Side-chain swaps in a minibinder against a class II aldolase/adducin domain protein

The target is a bacterial class II aldolase/adducin N-terminal domain-containing protein.

Target sequence: MTTLTTTQAADLVAANRILVRQGVLDAFGHVSARTAPGADTFWLSRNLAPGSVTASDLLEHDLDGHTRDPRRTYLERFIHAEIYRRRPDVMAVVHSHSPSVVPFSVVGTGLRPVLHMAGFLGGRAIPVFEISDVAGDASDLLITSSPLGAALAGTLGDSPVALMRGHGSVAVGGSLQEAVYRAVYTEANAHAQATALALGQPRYLSAGEAAAANATISGQAVRAWDVWHEQVRPDIPAGDLAPGPGQE

Starting binder sequence: GEKEKIWTQILLLEDKNGNVTFILYLFKVDEEGEAELVQKFNIKISGDNENPYKEFVEELKEKIEEVDLSDDAKEKLEEFIEEFKEEYVDN

Predicted structure:
């Protein structure tokens, strides 16, 4: 068995609260973290709304989406499992239906960086997973099996983000803080891009500008995390935070 | 078992003074995967302790005797203790 540490529990619970507060998650969607660098296991909540997640709700999953814990799991746990299988560099995965991102999954425009905070999106349009290529045109659009998860992970490739036609998106990171940052700023960039398109033709960041901005901003992700974490701290049950029982 | 399963989950918390708190949850889980919290143990071990994992096991054994638990719950807790000792105390 793998012991869930103080930092892992607190950070993952906070990530759920942060993503809800920032409008990336709502009653649905989920965030996970690999148990350790290179591990074949990850922490993901049992099947409940992300805003309700506490440390005791975190389940250890293997890369086949199985748990030893008998509590009910998310139907779409295979999104996380198959991304971790394909990408040993990924330490956290966010799956969301964030509202400004979804429109870009159903049009040919392509999600591209329009602001410096989203330079991680790179100089090319973000890949879009087309589930009909593997499940036909009568599926429920859900990633409920390993083969579907593997197909999504294939579309993601080495990108930080993939869109899912008519469904949502995934954002990944080499740390939980990075994945959360990328999910939040993918939503912000999508909103800005859609607004810019309504005004006229956007001038997107060049590949060079995206790379340079990302290099500068990547050192600032901790600042964003610290602010967001402090904002959600009052909403997290005391038992999910260090210090131990009886501290007040 | 296959009817209602008893499941354990452990959380390890370390404070700024090096004190370690072990929170052990005991759940009763039905065939549909619905969970009910049966027992929660909070055991804080001083940062001065050389082997907090061993001390946790010793204190947990004492606390189990202080609460009224079903035979199935006690059996699962003994299974947890042996697995925990093998992984964190004896290695």
């Amino acid at each position: 068995m793998t012991t869930l540490t103080t930092t892992q529990a607190a950070d993952l619970v906070a990530a759920n609260r942060i993503l809800v507060r920032q409008g990336v998650l709502d009653a649905f969607g989920h965030v996970s973290a690999r148990t350790a660098p290179g591990a074949d296991t990850f922490w993901l909540s049992r099947n409940l709304a992300p805003g309700s997640v506490t440390a005791s709700d975190l389940l250890e999953h293997d890369l086949d989406g199985h748990t030893r814990d008998p509590r009910r799991t998310y139907l779409e746990r295979f999104i996380h499992a198959e991304i971790y299988r394909r990408r040993p560099d990924v330490m956290a995965v966010v799956h969301s239906h964030s509202p400004s991102v979804v429109p870009f999954s159903v049009v040919g425009t392509g999600l591209r960086p329009v602001l410096h905070m989203a330079g991680f999106l790179g100089g090319r349009a973000i890949p879009v997973f087309e589930i009909s290529d593997v499940a036909g045109d009568a599926s429920d659009l859900l990633i409920t099996s390993s083969p579907l998860g593997a197909a999504l992970a294939g579309t993601l490739g080495d990108s930080p983000v993939a869109l899912m036609r008519g469904h949502g998106s995934v954002a990944v990171g080499g740390s939980l803080q990075e994945a959360v940052y990328r999910a939040v700023y993918t939503e912000a960039n999508a909103h800005a891009q859609a607004t810019a398109l309504a005004l006229g033709q956007p001038r997107y960041l060049s590949a060079g500008e995206a790379a340079a901005a990302n290099a500068t901003i990547s050192g600032q992700a901790v600042r964003a995390w610290d602010v967001w974490h402090e904002q959600v701290r009052p909403d997290i049950p005391a038992g999910d935070l260090a210090p131990g029982p009886g501290q007040e | 078992g296959e009817k209602e399963k008893i499941w354990t989950q452990i959380l390890l918390l370390e404070d700024k003074n090096g004190n370690v708190t072990f929170i052990l949850y005991l759940f009763k889980v039905d065939e549909e995967g619905e969970a009910e919290l049966v027992q929660k143990f909070n055991i804080k071990i001083s940062g001065d302790n050389e082997n907090p994992y061993k001390e946790f096991v010793e204190e947990l054994k004492e606390k189990i005797e202080e609460v009224d638990l079903s035979d199935d719950a006690k059996e699962k807790l003994e299974e947890f203790i042996e697995e925990f000792k093998e992984e964190y105390v004896d290695n």

Every structure and every judgment of binding below comes from calculation, and none has been measured.

Round 1 makes the swap Ala35→Phe in the third strand of the starting binder, which has no reliably modelled position on the target and so no contacts to assign. The variant underperforms in silico. It is no easier to place, so contacts cannot explain the drop, and the starting design remains the current lead.

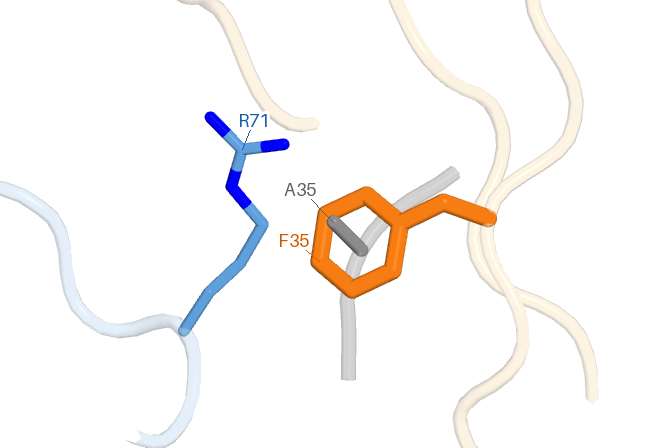
Binder swap Ala35→Phe near target Arg71, with the old side chain in gray, the new one in orange and the target in blue. Only one of the repeated predictions is pictured each time, with dashes for its possible hydrogen bonds; the text follows the consensus of the predictions, so the two can differ.

Round 2 combines Tyr25→His/Val29→Gln/Glu32→Gln, changing two second-strand residues and a loop residue, none with dependable contacts. The calculation disfavors the set. The binder still finds no convincing site, and no single swap can be blamed.

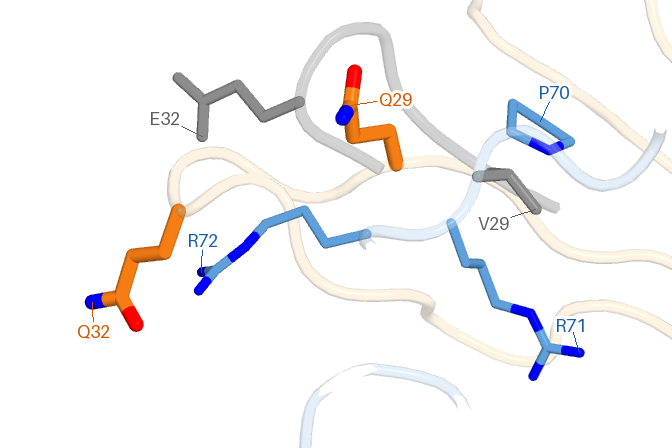
Binder swaps Val29→Gln/Glu32→Gln with target Pro70, Arg71 and Arg72.

Round 3 tries Glu34→Trp on the third strand, where the glutamate has no established partner. Predicted binding is weaker. Trading a charge for a large aromatic ring leaves the placement uncertain, with no trustworthy contacts to interpret.

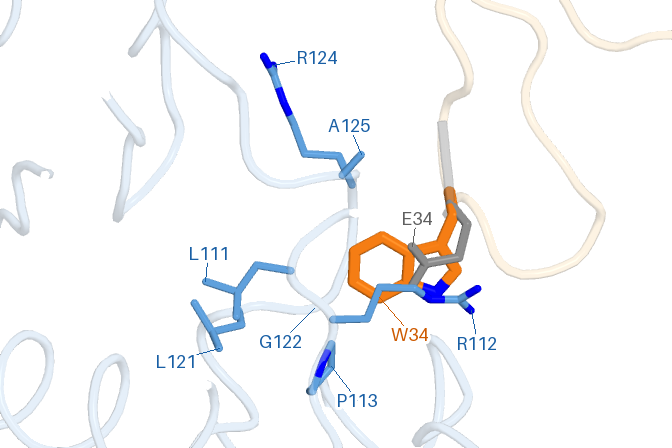
Binder swap Glu34→Trp, with the old binder laid onto the new pose, near target Leu111, Arg112, Pro113 and Arg124.

Round 4 shortens a loop side chain, likewise without a known partner, through Glu32→Asp. The ranking is about the same. The charge is conserved and the complex remains ill defined, so the swap is not kept.

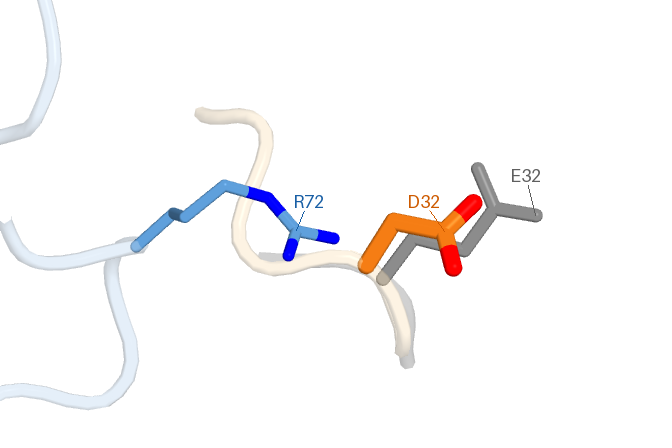
Binder swap Glu32→Asp beside target Arg72.

Round 5 returns to the unplaced third-strand alanine with Ala35→Pro. This variant is predicted to bind far more tightly. The binder now takes a definite position, with Pro35 resting against target Arg46 and Arg71. Proline restricts the backbone, and its ring can lie along the hydrocarbon portion of an arginine, so it plausibly supplies both local shape and a compact packing surface. The variant becomes the current lead.

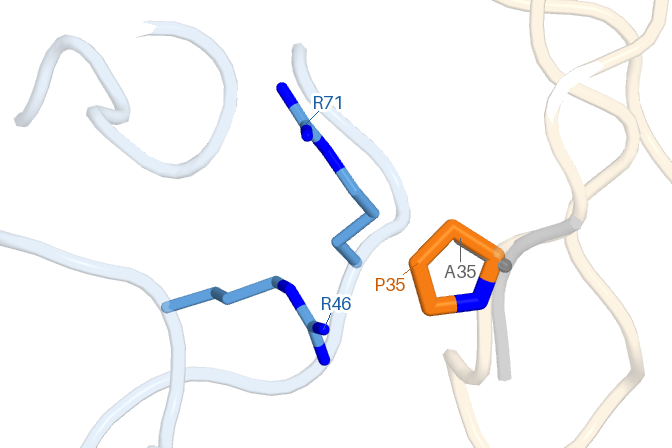
Binder swap Ala35→Pro with target Arg46 and Arg71.

Round 6 applies Trp7→Ser/Gly33→Asp/Tyr88→Ser. In the current lead, first-strand Trp7 lies against the target loop Arg68, Asp69 and Pro70 and hydrogen-bonds to Asp69. Binder Gly33 pairs its backbone with that of target Arg72, while Tyr88, in the binder's second helix, hydrogen-bonds to target Thr3 and the backbone of Met1. The combination is strongly disfavored by the calculation, and the defined binding mode disappears. Glycine may permit a backbone shape that aspartate resists, but the three effects cannot be separated.

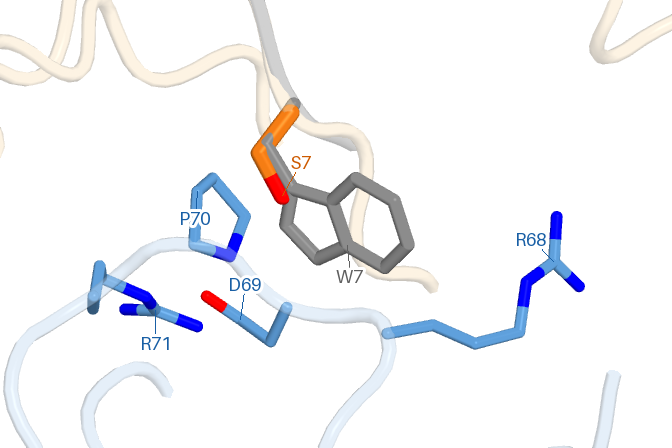
Binder swap Trp7→Ser, with the variant laid onto the earlier design's pose, beside target Arg68, Asp69, Pro70 and Arg71.

Round 7 tests Trp7→Phe/Leu12→Arg/Pro35→Val. Binder Trp7 and Pro35 make the loop contacts just described, and first-strand Leu12 leans on target Thr3 while forming backbone hydrogen bonds with target Leu4 and Thr6. In silico, the variant underperforms by a wide margin. It can no longer be placed with confidence. Losing the proline is a reasonable suspect, although either accompanying swap could contribute.

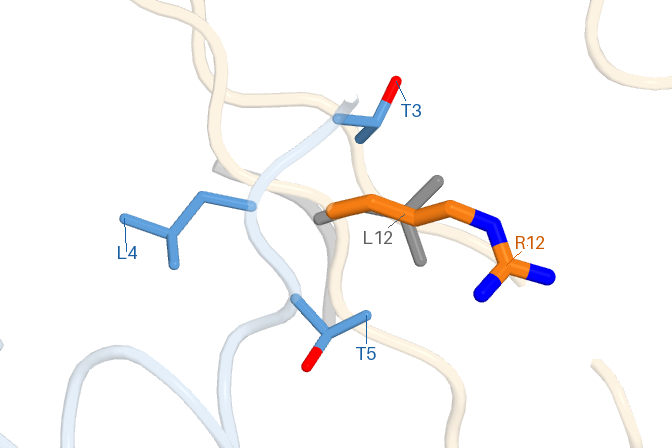
Binder swap Leu12→Arg with target Thr3, Leu4 and Thr5.

Round 8 makes Tyr88→Leu alone, replacing the tyrosine that hydrogen-bonds to target Met1 and Thr3. Predicted binding hardly changes, and the current lead stands. Leucine only grazes Thr3 and has no hydroxyl, which suggests that the tyrosine's hydrogen bonds add little net benefit.

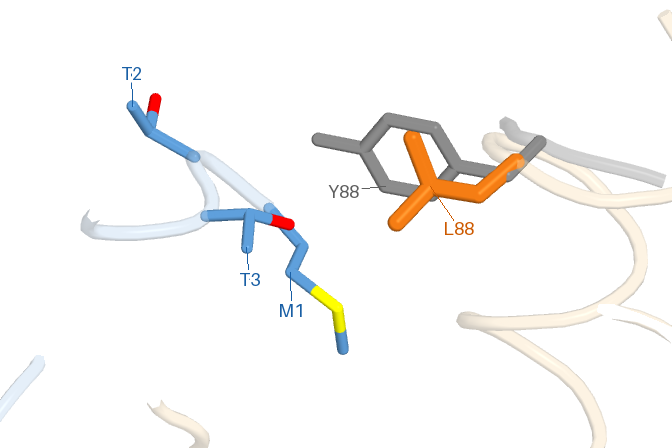
Binder swap Tyr88→Leu with target Met1, Thr2 and Thr3.

Round 9 puts a charge at the same contact with target Met1 and Thr3, through Tyr88→Glu. The calculation shows no clear preference. Glu88 holds no lasting contact, but binder Leu13 gains a backbone hydrogen bond to target Thr6 and packing against target Ala242, and binder Glu87 settles against target Met1. These gains may offset a loss, or position 88 may simply be tolerant, as leucine implies. Tyrosine stays.

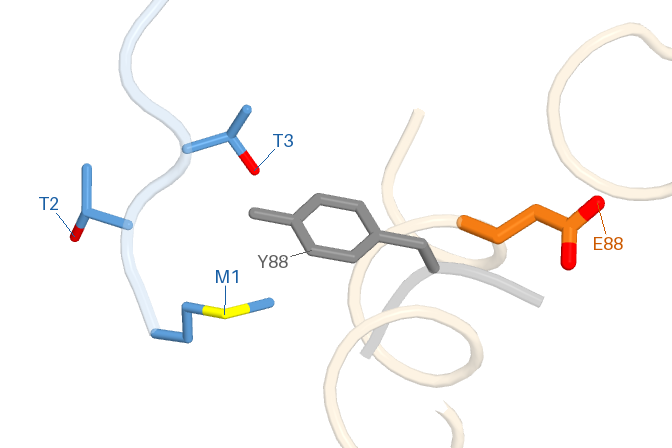
Binder swap Tyr88→Glu with target Met1, Thr2 and Thr3.

Round 10 introduces Trp7→Ala/Glu32→Leu/Glu87→Asp. Beforehand, Trp7 covers target Arg68 through Pro70, Glu32 brushes target Arg72, and Glu87 hydrogen-bonds to the backbone of target Met1. The variant outperforms the current lead in silico. Ala7 fits against target Pro70 and Arg71, Leu32 and Asp87 repeat their predecessors' contacts, and binder Phe27 newly meets target Ser56. A smaller residue at position 7 may let the sheet sit closer, but no swap is tested separately. All three are carried forward.

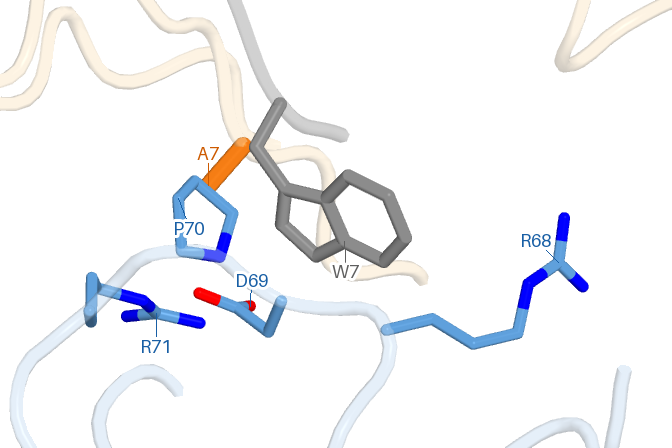
Binder swap Trp7→Ala with target Arg68, Asp69, Pro70 and Arg71.

Round 11 makes Leu11→Met on the first strand, where leucine sits against target Leu4. The two designs rank about level. Methionine keeps that contact and reaches target Ala55, while binder Ala7 loses its packing against target Arg71. Either hydrophobic side chain seems adequate, and leucine is retained.

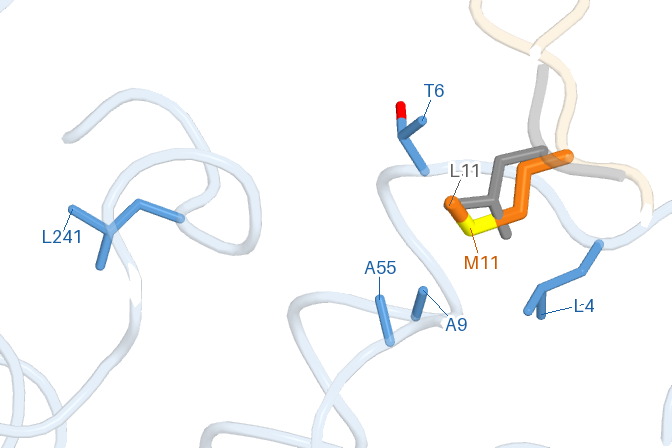
Binder swap Leu11→Met with target Leu4, Thr6, Ala9, Ala55 and Leu241.

Round 12 uses Leu13→Gly to remove a first-strand side chain that rests on target Thr6. The calculation strongly favors the change. Glycine makes only glancing contact with Thr6, so added packing does not explain the gain. Perhaps leucine crowds the site, or glycine lets the neighboring backbone pairing relax. Gly13 joins the current lead.

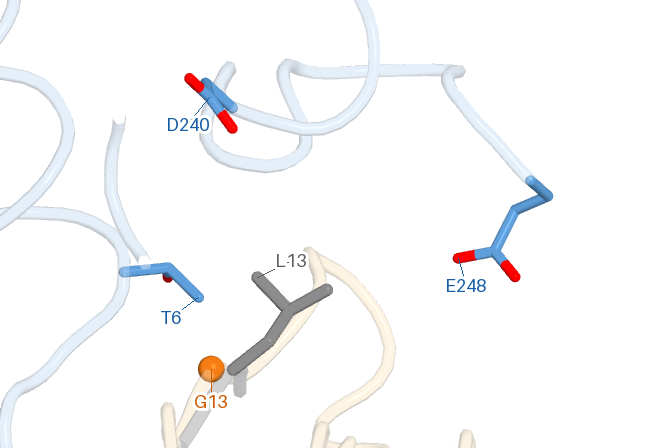
Binder swap Leu13→Gly with target Thr6, Asp240 and Glu248.

Round 13 replaces the proline lying against target Arg46 and Arg71, through Pro35→Glu. The variant is predicted to bind far more weakly. No reliable arrangement of the complex remains, even though a carboxylate might seem a natural partner for arginines. Shape and backbone restraint probably matter more here than complementary charge.

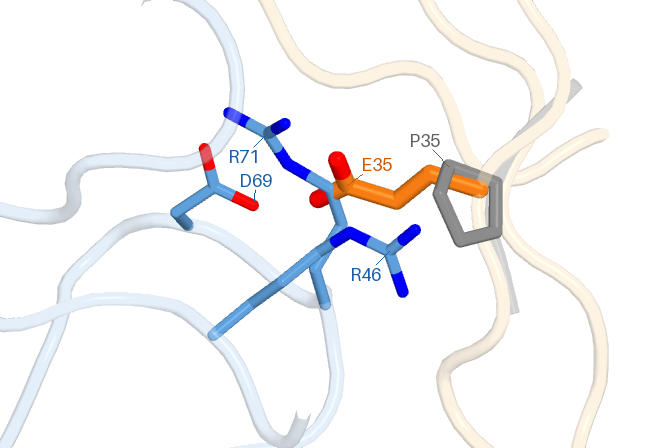
Binder swap Pro35→Glu, with the variant laid onto the earlier design's pose, near target Arg46, Asp69 and Arg71.

Round 14 adds a hydroxyl with Ala7→Ser, where alanine touches target Pro70 and Arg71. The outcome is essentially a tie, so alanine stays. Serine preserves the packing and hydrogen-bonds to target Asp69 and Arg71, while binder Gln9 loses its packing against target Ser56. The new bonds may only repay that loss and the cost of displacing water. Serine's tolerance here also hints that it was not the sole cause of the drop in round 6.

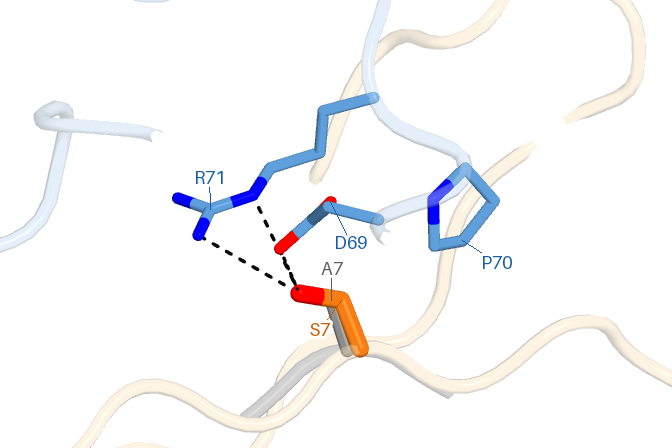
Binder swap Ala7→Ser with target Asp69, Pro70 and Arg71.

Round 15 makes Asn17→His at a binder loop position with no persistent target contact. The calculation is indifferent, and the swap is set aside. Histidine finds no steady partner either, which probably explains the tolerance, although binder Gln9 again loses its packing against target Ser56.

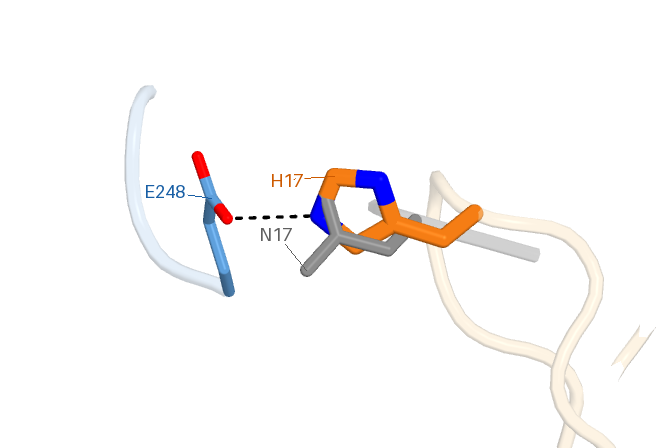
Binder swap Asn17→His with target Glu248.

Round 16 tries Leu12→Gln, at the residue that touches target Thr3 and pairs with the backbone of target Leu4 and Thr6. Predicted binding is about unchanged. Glutamine keeps the backbone pairing and hydrogen-bonds to Thr3, and binder Tyr25 gains a hydrogen bond to target Asp240. The main chain appears to do much of the work here, though the arginine variant of round 7 cautions against assuming that any side chain will fit. Leucine remains.

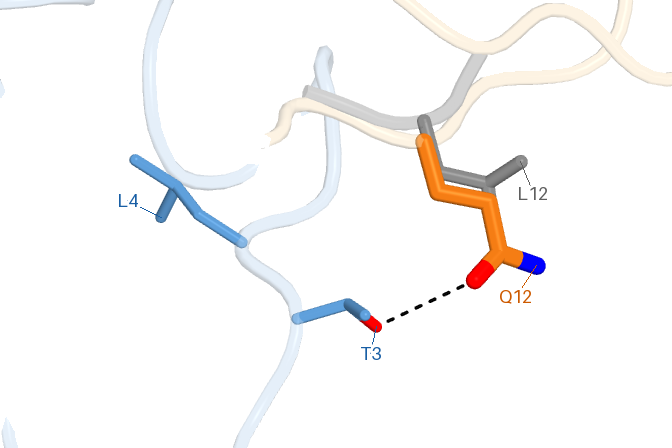
Binder swap Leu12→Gln with target Thr3 and Leu4.

Round 17 makes Pro35→Asn, exchanging the ring that meets target Arg46 and Arg71 for a small amide. This variant underperforms in silico. Asparagine hydrogen-bonds to Arg46 and still lies against Arg71, but the polar bond apparently does not make up for proline's rigidity and fit. Proline is kept.

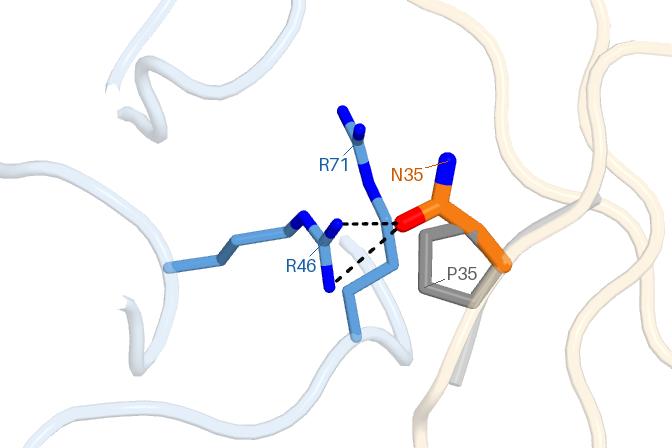
Binder swap Pro35→Asn with target Arg46 and Arg71.

The best design overall is the lead from round 12, carrying Trp7→Ala/Leu13→Gly/Glu32→Leu/Ala35→Pro/Glu87→Asp. It is predicted to bind far more tightly than the starting design, and its interface is modelled with confidence.

Final binder sequence: GEKEKIATQILLGEDKNGNVTFILYLFKVDELGEPELVQKFNIKISGDNENPYKEFVEELKEKIEEVDLSDDAKEKLEEFIEEFKEDYVDN

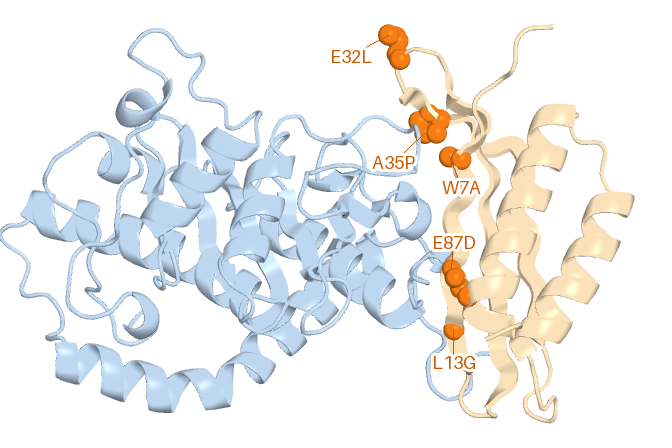
The whole final complex, with the target in pale blue, the binder in pale orange and the side chains that differ from the start as orange spheres.

The predictions favor a binder that engages both the target's Arg68 to Arg72 loop and its N-terminal segment. At the loop, the clearest preference is for proline at binder position 35, against target Arg71 and nearby Arg46. Beside it, binder Gly33 pairs with the backbone of target Arg72, and binder Glu34 forms salt bridges with target Arg46 and Arg72. A small residue at binder position 7, alanine or serine, suits target Pro70 and Arg71. Binder Gln9, Tyr25 and Phe27 cover target Ser56, and binder Val29 meets the loop, although their individual contributions are untested.

Along the target's N-terminal segment, the calculations favor glycine over leucine at binder position 13. They accept leucine or methionine at position 11, against target Leu4, and leucine or glutamine at position 12, with its backbone pairing intact. Binder Phe80, Glu83, Phe84 and Asp87 gather around target Met1, while binder position 88 tolerates tyrosine, leucine or glutamate.

Above all, the predictions argue against replacing binder Pro35, even with a residue that offers the target's arginines a charge or a hydrogen bond. Aspartate at binder position 33 and arginine at position 12 deserve caution, though each appears only in a disfavored combination. Extra hydrogen bonds alone bring no clear computed gain, and the largest improvements come from proline and glycine swaps that probably act through shape and fit.